Researcher: The target is a plasmid stabilization protein from Campylobacterales.

Target sequence: MKIEIEYLKKPHKFFAKNSHILTKAQSNQLIIKAIKKILLIEDINVDVKNLKGNLKDYYRVRQGKVRILFEFQNNTIIIKAIVNDIDFRGDVYK

Starting minibinder sequence: NEEEAEEVLRRLYETIVSLRRALRQAEREGRGSRRLQRRIARLRRERDALIAELDRRFGLSFDEIVLLVFAIKAQQ

Structure prediction before any mutation:
């Protein structure tokens, strides 16, 4: 019985450009910390929210300006996206 | 064996569900009664004992236990 953490294409692209901000290993640890908080196993100061309610657990974890979006499906934690909020500033100077 | 580990994991999940309910009750009561606080403390001790049992009997690391319980939660 084993649970995998799987990264989709967008997170792989994030790490290729931004590993100085967040590595895959740091992301794995942040996801596990978020789950510990969700399960009331530890009283951890981590910013995690369930975004979908009751159908499929879809979660956002935030650390600083980085947001990680994940869901759980088929015994796998699927990391769907990692985004950096600083990138929103590109269109401000039109 | 896996069947025995799964049974302990399911008991751990049930304890976590009970703990969540007790904590939500305490929030509604603005900290709750002494009886409710004793129940919360007992549930926390039971949770910790089950985690220790999974480590000792089956060699599961803390992170592995966390992920396995999350999988059980997701099936509900």
């Amino acid at each position: 019985m084993k649970i995998e953490i799987e990264y989709l294409k967008k997170p792989h692209k994030f790490f290729a450009k931004n590993s100085h901000i967040l590595t895959k290993a740091q992301s794995n640890q942040l996801i596990i910390k978020a789950i510990k908080k969700i399960l009331l196993i530890e009283d951890i100061n981590v910013d995690v929210k369930n975004l979908k309610g009751n159908l499929k657990d879809y979660y956002r974890v935030r650390q600083g300006k980085v947001r990680i979006l994940f869901e759980f499906q088929n015994n796998t934690i699927i990391i769907k996206a990692i985004v950096n909020d600083i990138d929103f500033r590109g269109d401000v100077y039109k | 064996n896996e069947e025995e580990a799964e049974e302990v994991l399911r008991r751990l999940y049930e304890t976590i569900v009970s703990l969540r309910r007790a904590l939500r009750q305490a929030e509604r009561e603005g900290r709750g009664s002494r009886r409710l606080q004793r129940r919360i403390a007992r549930l926390r001790r039971e949770r910790d004992a089950l985690i220790a049992e999974l480590d000792r009997r089956f060699g599961l690391s803390f992170d592995e236990i966390v992920l396995l319980v999350f999988a059980i939660k997701a099936q509900q």

Modeller: All structures and outcomes here come from computation, not from measurement.

Researcher: The first round puts methionine in place of Leu23 and serine in place of Leu68 on the binder. These leucines touch the target's Leu40 and Met1, respectively. What happens?

Modeller: The design ranks far worse than the start, and its position on the target becomes uncertain. Serine probably gives up useful hydrophobic contact, but either replacement could be responsible. The start remains the parent, the best design so far.

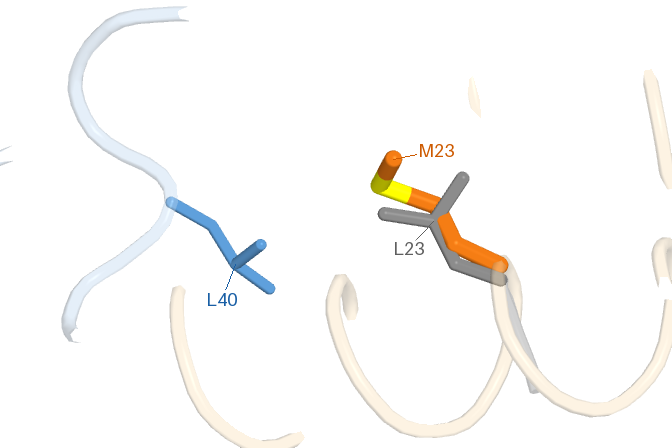
Methionine in place of Leu23 near target Leu40, overlaid on the parent's pose, with the old side chain gray, the new one orange and target residues blue. Throughout, dashed lines are the polar contacts of just the one model drawn; the text counts only contacts that most of the models share.

Researcher: What about glutamate in place of Val69, with arginine in place of Lys73? The valine rests against target Leu39, while the lysine touches target Ile38 and hydrogen-bonds to Tyr59.

Modeller: That pair also ranks far worse, with no reliable binding arrangement predicted. Burying a charge against leucine is a plausible cost, though arginine's effect cannot be separated out.

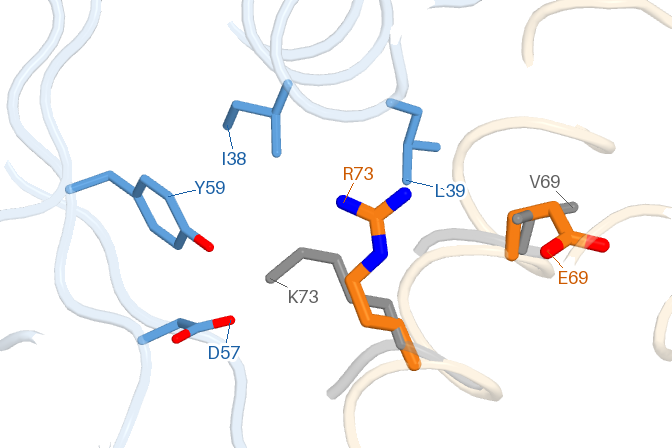
Glutamate in place of Val69 and arginine in place of Lys73, overlaid on the parent's pose near target Ile38, Leu39, Asp57 and Tyr59.

Researcher: And lysine in place of Leu19, which lies against target Leu40 from the binder's first helix?

Modeller: This replacement alone ranks far worse and leaves the docking unresolved. The site likely needs a nonpolar side chain, since lysine's charged tip is costly to remove from water.

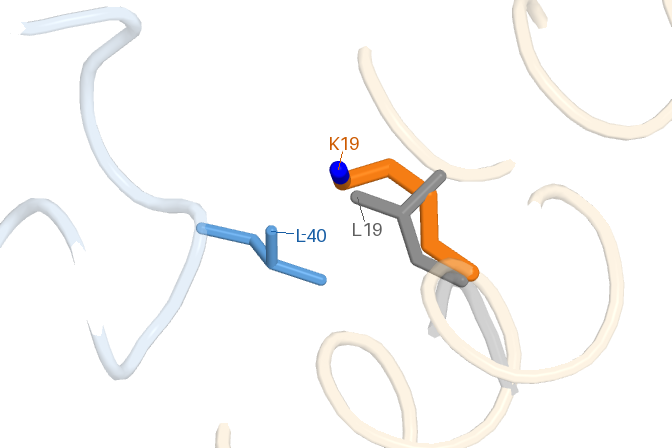
Lysine in place of Leu19, overlaid on the parent's pose beside target Leu40.

Researcher: Next come tyrosine in place of Ile16 and glycine in place of Phe62. The isoleucine touches target Leu39 and Ile41; the phenylalanine, on the third helix, meets target Lys36, Ile41 and Glu42.

Modeller: The result ranks far worse, and no dependable complex emerges. Tyrosine may crowd its site, while glycine removes a side chain and can loosen a helix. The parent stays.

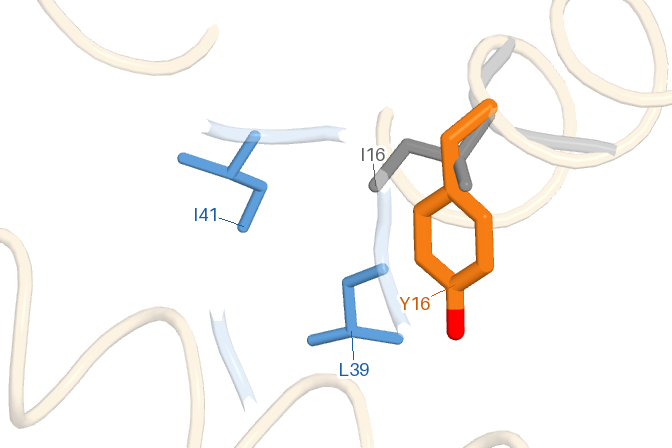
Tyrosine in place of Ile16, overlaid on the parent's pose near target Leu39 and Ile41.

Researcher: How about tyrosine in place of Asp63 and leucine in place of Ala71? The aspartate touches target Ile32 and forms a salt bridge with Lys36. The alanine sits against target Ile3 and Phe72.

Modeller: Together they rank far worse, and the binder has no clear placement. Tyrosine cannot supply the negative charge for that salt bridge, and leucine may overfill alanine's space. Either could explain it.

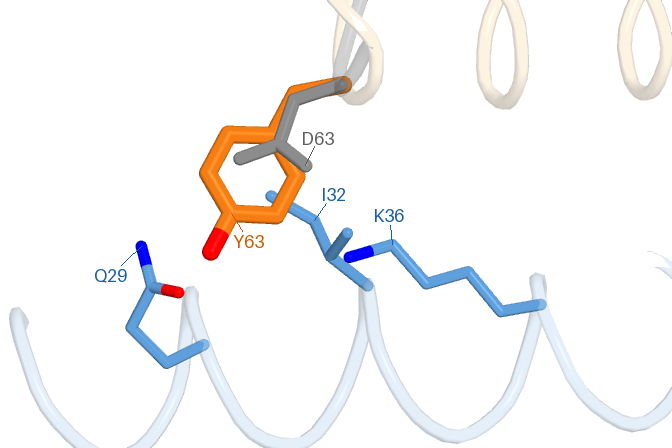
Tyrosine in place of Asp63, overlaid on the parent's pose near target Gln29, Ile32 and Lys36.

Researcher: What does histidine in place of Phe62 do, where the ring meets target Lys36, Ile41 and Glu42?

Modeller: It ranks better and becomes the parent. Histidine keeps the contacts with Lys36 and Glu42 but leaves Ile41, and the binder's Phe70 gains contact with target Ile38. A smaller, more polar ring may suit those charged neighbours better.

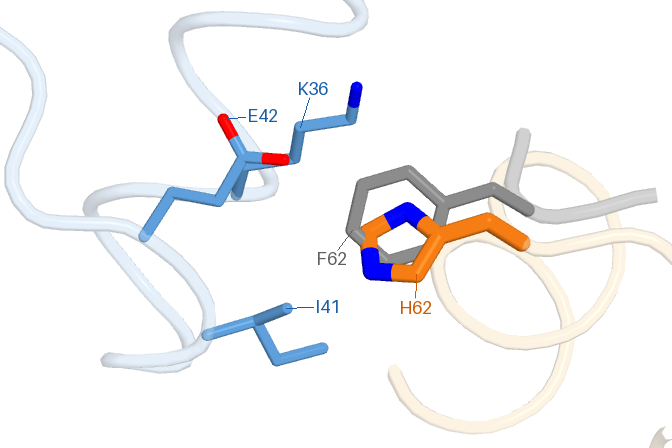
Histidine in place of Phe62, with target Lys36, Ile41 and Glu42.

Researcher: Now take histidine in place of Arg47 and aspartate in place of Val66. The arginine reaches from the second helix to hydrogen-bond with the backbone of target Leu40. The valine touches target Ile35, Lys36 and Ile41.

Modeller: This ranks far worse than the new parent, without a trustworthy docked structure. Histidine may be too short to reach that backbone, and aspartate brings charge between isoleucines, despite the lysine nearby.

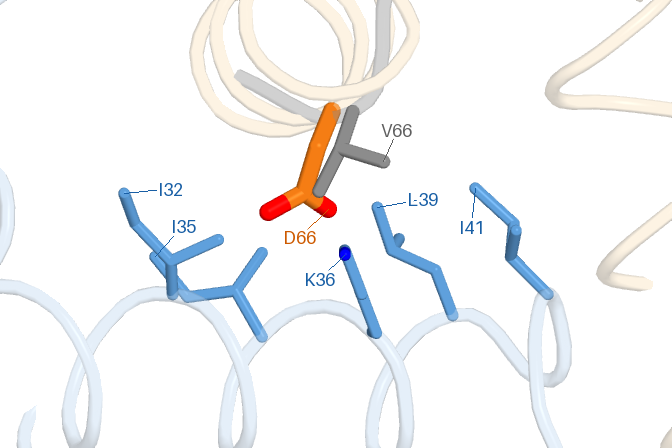
Aspartate in place of Val66, overlaid on the parent's pose near target Ile32, Ile35, Lys36, Leu39 and Ile41.

Researcher: And threonine in place of Ile16, with arginine in place of Val69? Both old residues touch target Leu39.

Modeller: The pair ranks far worse, and how it would dock is unclear. Both replacements make Leu39's surroundings more polar. Either charge at position 69 has now accompanied a drop, suggesting a hydrophobic preference, although neither appears alone.

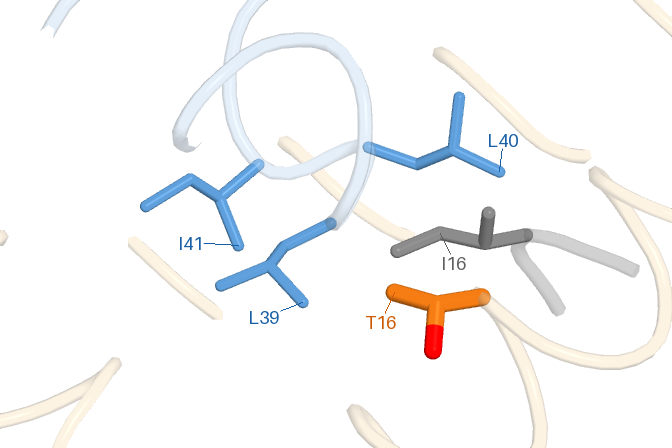
Threonine in place of Ile16, with target Leu39, Leu40 and Ile41.

Researcher: What about just leucine in place of Ile16, at that same contact with target Leu39?

Modeller: Even this ranks far worse. The binder shifts, and the leucine meets target Leu40 instead. Binder Arg44 gains a salt bridge with target Asp43, but Val66 loses target Ile35 and Lys36, and Leu67 loses target Ile3. Since leucine and isoleucine are the same size, the branching pattern seems to matter as well as hydrophobicity.

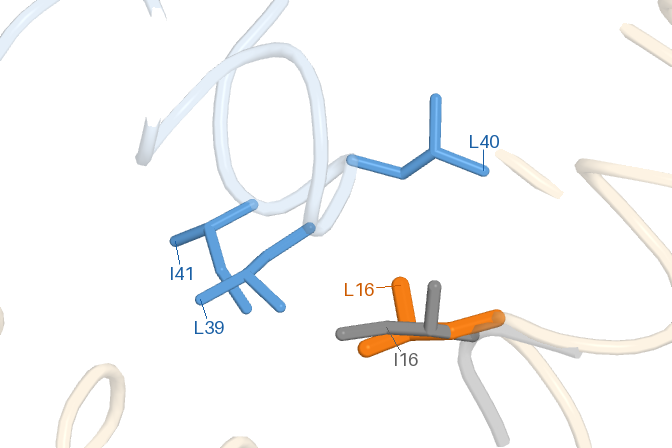
Leucine in place of Ile16, with target Leu39, Leu40 and Ile41.

Researcher: The next round has glycine in place of Arg31 and glutamine in place of Ala74. The arginine is in a loop with no lasting target contact, and the alanine touches target Phe72.

Modeller: That design ranks better, so both replacements carry forward. Glutamine keeps the Phe72 contact and hydrogen-bonds to target Tyr59, while binder Lys73 loses its bonds to Tyr59 and Asp57. Binder Leu68 and Ala71 gain contact with target Ile3, and binder Phe70 with target Ile77. Glutamine may seat this helix better, but Gly31, though still making no steady contact, could contribute through the loop.

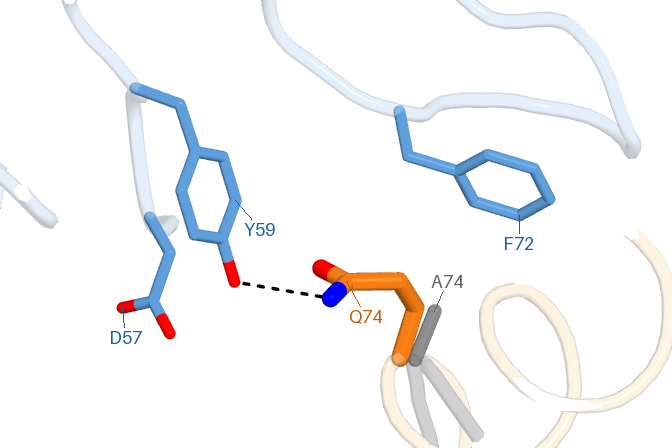
Glutamine in place of Ala74, with target Asp57, Tyr59 and Phe72.

Researcher: Then what about methionine in place of Gln74, the residue now touching target Phe72 and bonding to Tyr59?

Modeller: It ranks far worse, and the predicted complex becomes unreliable. Methionine has similar reach but lacks the amide. Alanine was tolerated earlier, so my inference is that a long side chain here needs a suitable hydrogen-bonding tip.

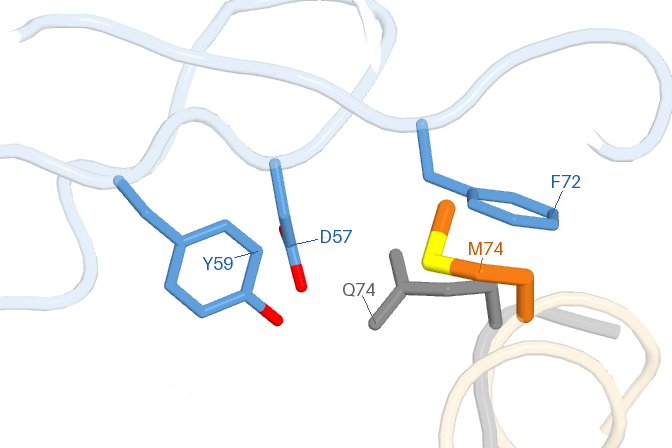
Methionine in place of Gln74, overlaid on the parent's pose near target Asp57, Tyr59 and Phe72.

Researcher: And tyrosine in place of Lys73, which in this parent lies along target Ile38 and Leu39?

Modeller: Tyrosine ranks far worse. It keeps Leu39 and reaches target Leu55 but leaves Ile38, and binder Phe70 loses target Ile77. The rigid ring may disturb the neighbouring fit where a slender, flexible lysine does not.

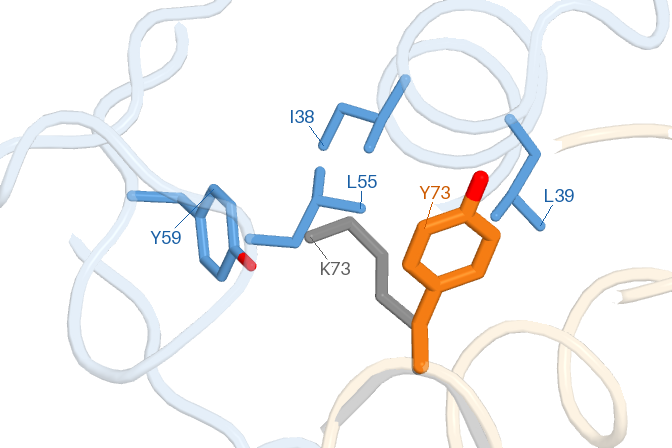
Tyrosine in place of Lys73, with target Ile38, Leu39, Leu55 and Tyr59.

Researcher: Consider isoleucine in place of Ser18 and lysine in place of Arg47. The serine has no regular target contact; the arginine bonds to the backbone of target Leu40.

Modeller: The combination ranks far worse. Lysine keeps that bond and touches target Leu40 and Ile41, while Ile18 still makes no steady contact. However, the binder moves: its Leu19, Arg20 and Leu23 all lose Leu40, with the first two sliding to Ile41. Keeping the hydrogen bond apparently does not secure the alignment, and either replacement could cause the shift.

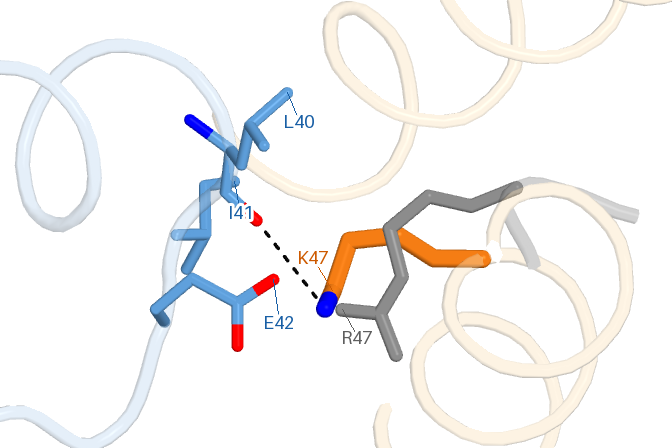
Lysine in place of Arg47, with target Leu40, Ile41 and Glu42.

Researcher: What of glutamate in place of His62 and lysine in place of Gln74? The histidine touches target Lys36 and Glu42, and the glutamine engages target Tyr59 and Phe72.

Modeller: They rank far worse. Glutamate still touches Lys36 but sits close to Glu42, where like charges probably repel, and Lys74 holds no stable contact. Binder Ile16, Leu19 and Leu68 also lose target Leu39, Leu40 and Ile3, respectively.

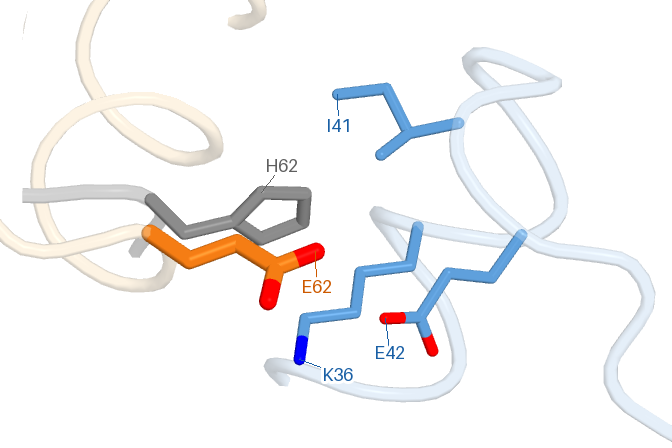
Glutamate in place of His62, with target Lys36, Ile41 and Glu42.

Researcher: How do alanine in place of Val66 and asparagine in place of Gln75 fare? The valine touches target Ile35, Lys36 and Ile41, while the glutamine only grazes target Asn75.

Modeller: This design ranks better and takes over as parent. Ala66 retains only Lys36, and the binder's new Asn75 hydrogen-bonds to the target's Asn75. That bond may help, as may alanine's tendency to form helices, but neither is isolated. Binder Leu23, His62 and Leu68 lose target Leu40, Lys36 and Ile3, respectively, so the contacts do not fully explain the gain.

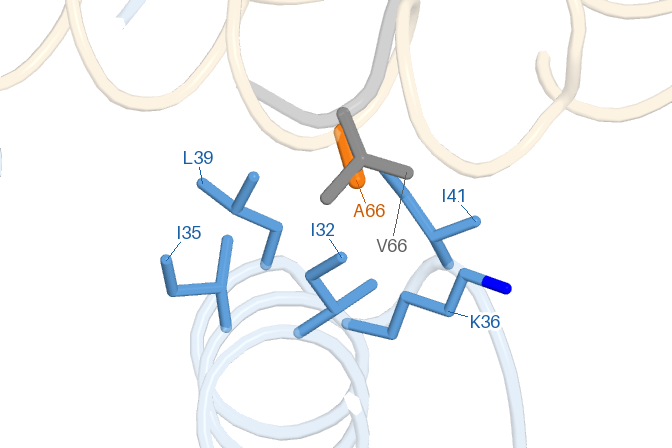
Alanine in place of Val66, with target Ile32, Ile35, Lys36, Leu39 and Ile41.

Researcher: And glycine in place of Ala71, with methionine in place of Gln74? The alanine touches target Ile3 and Phe72; the glutamine touches Phe72 and bonds to Tyr59.

Modeller: These rank far worse, leaving no convincing complex. Methionine alone already caused a large drop, so glycine's cost is unknown, though it removes a contacting methyl group.

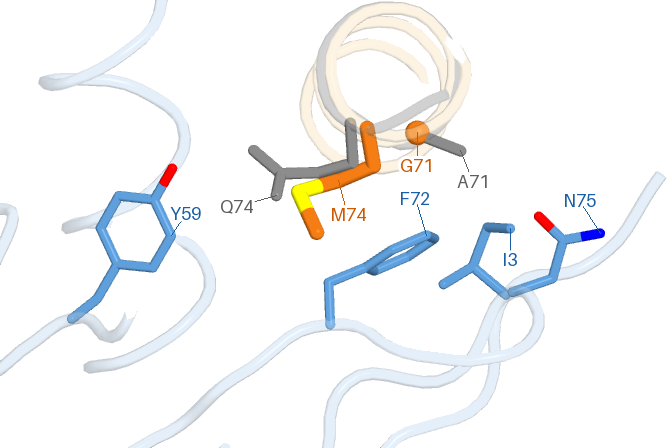
Glycine in place of Ala71 and methionine in place of Gln74, overlaid on the parent's pose near target Ile3, Tyr59, Phe72 and Asn75.

Researcher: Which design is best overall?

Modeller: The current parent, carrying Gly31, His62, Ala66, Gln74 and Asn75. It ranks far better than the start, and its interface is predicted with confidence.

Final sequence: NEEEAEEVLRRLYETIVSLRRALRQAEREGGGSRRLQRRIARLRRERDALIAELDRRFGLSHDEIALLVFAIKQNQ

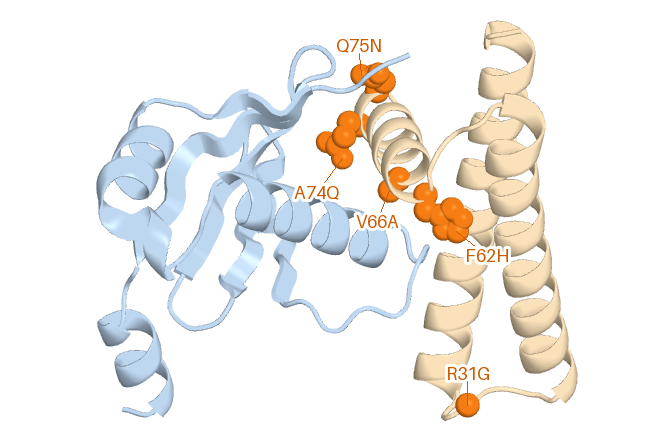
The final complex, with the target pale blue, the binder pale orange and side chains that differ from the start as orange spheres.

Researcher: What does this target want from a binder?

Modeller: The predictions favor a hydrophobic face on the third helix. Binder Phe70, never replaced here, meets target Ile35, Tyr59, Phe70, Phe72 and Ile77. Around it, Leu67 touches target Ile3, Leu68 touches target Met1, and the small Ala71 fits against target Ile3 and Phe72. Binder Ile16 and Val69 cover target Leu39.

They also favor well-matched polar partners: binder Asp63 for target Lys36, Arg20 and Arg47 for the backbone of target Ile38 and Leu40, Lys73 and Gln74 for target Tyr59, and Asn75 for the target's Asn75. Histidine is preferred to phenylalanine at binder position 62, and alanine is accommodated at 66.

The clearest things to avoid on the binder are lysine at 19, leucine at 16, tyrosine at 73 and methionine at 74, each ranking far worse alone. Paired replacements also argue, less firmly, against charge at 69 and negative charge at 62 or 66.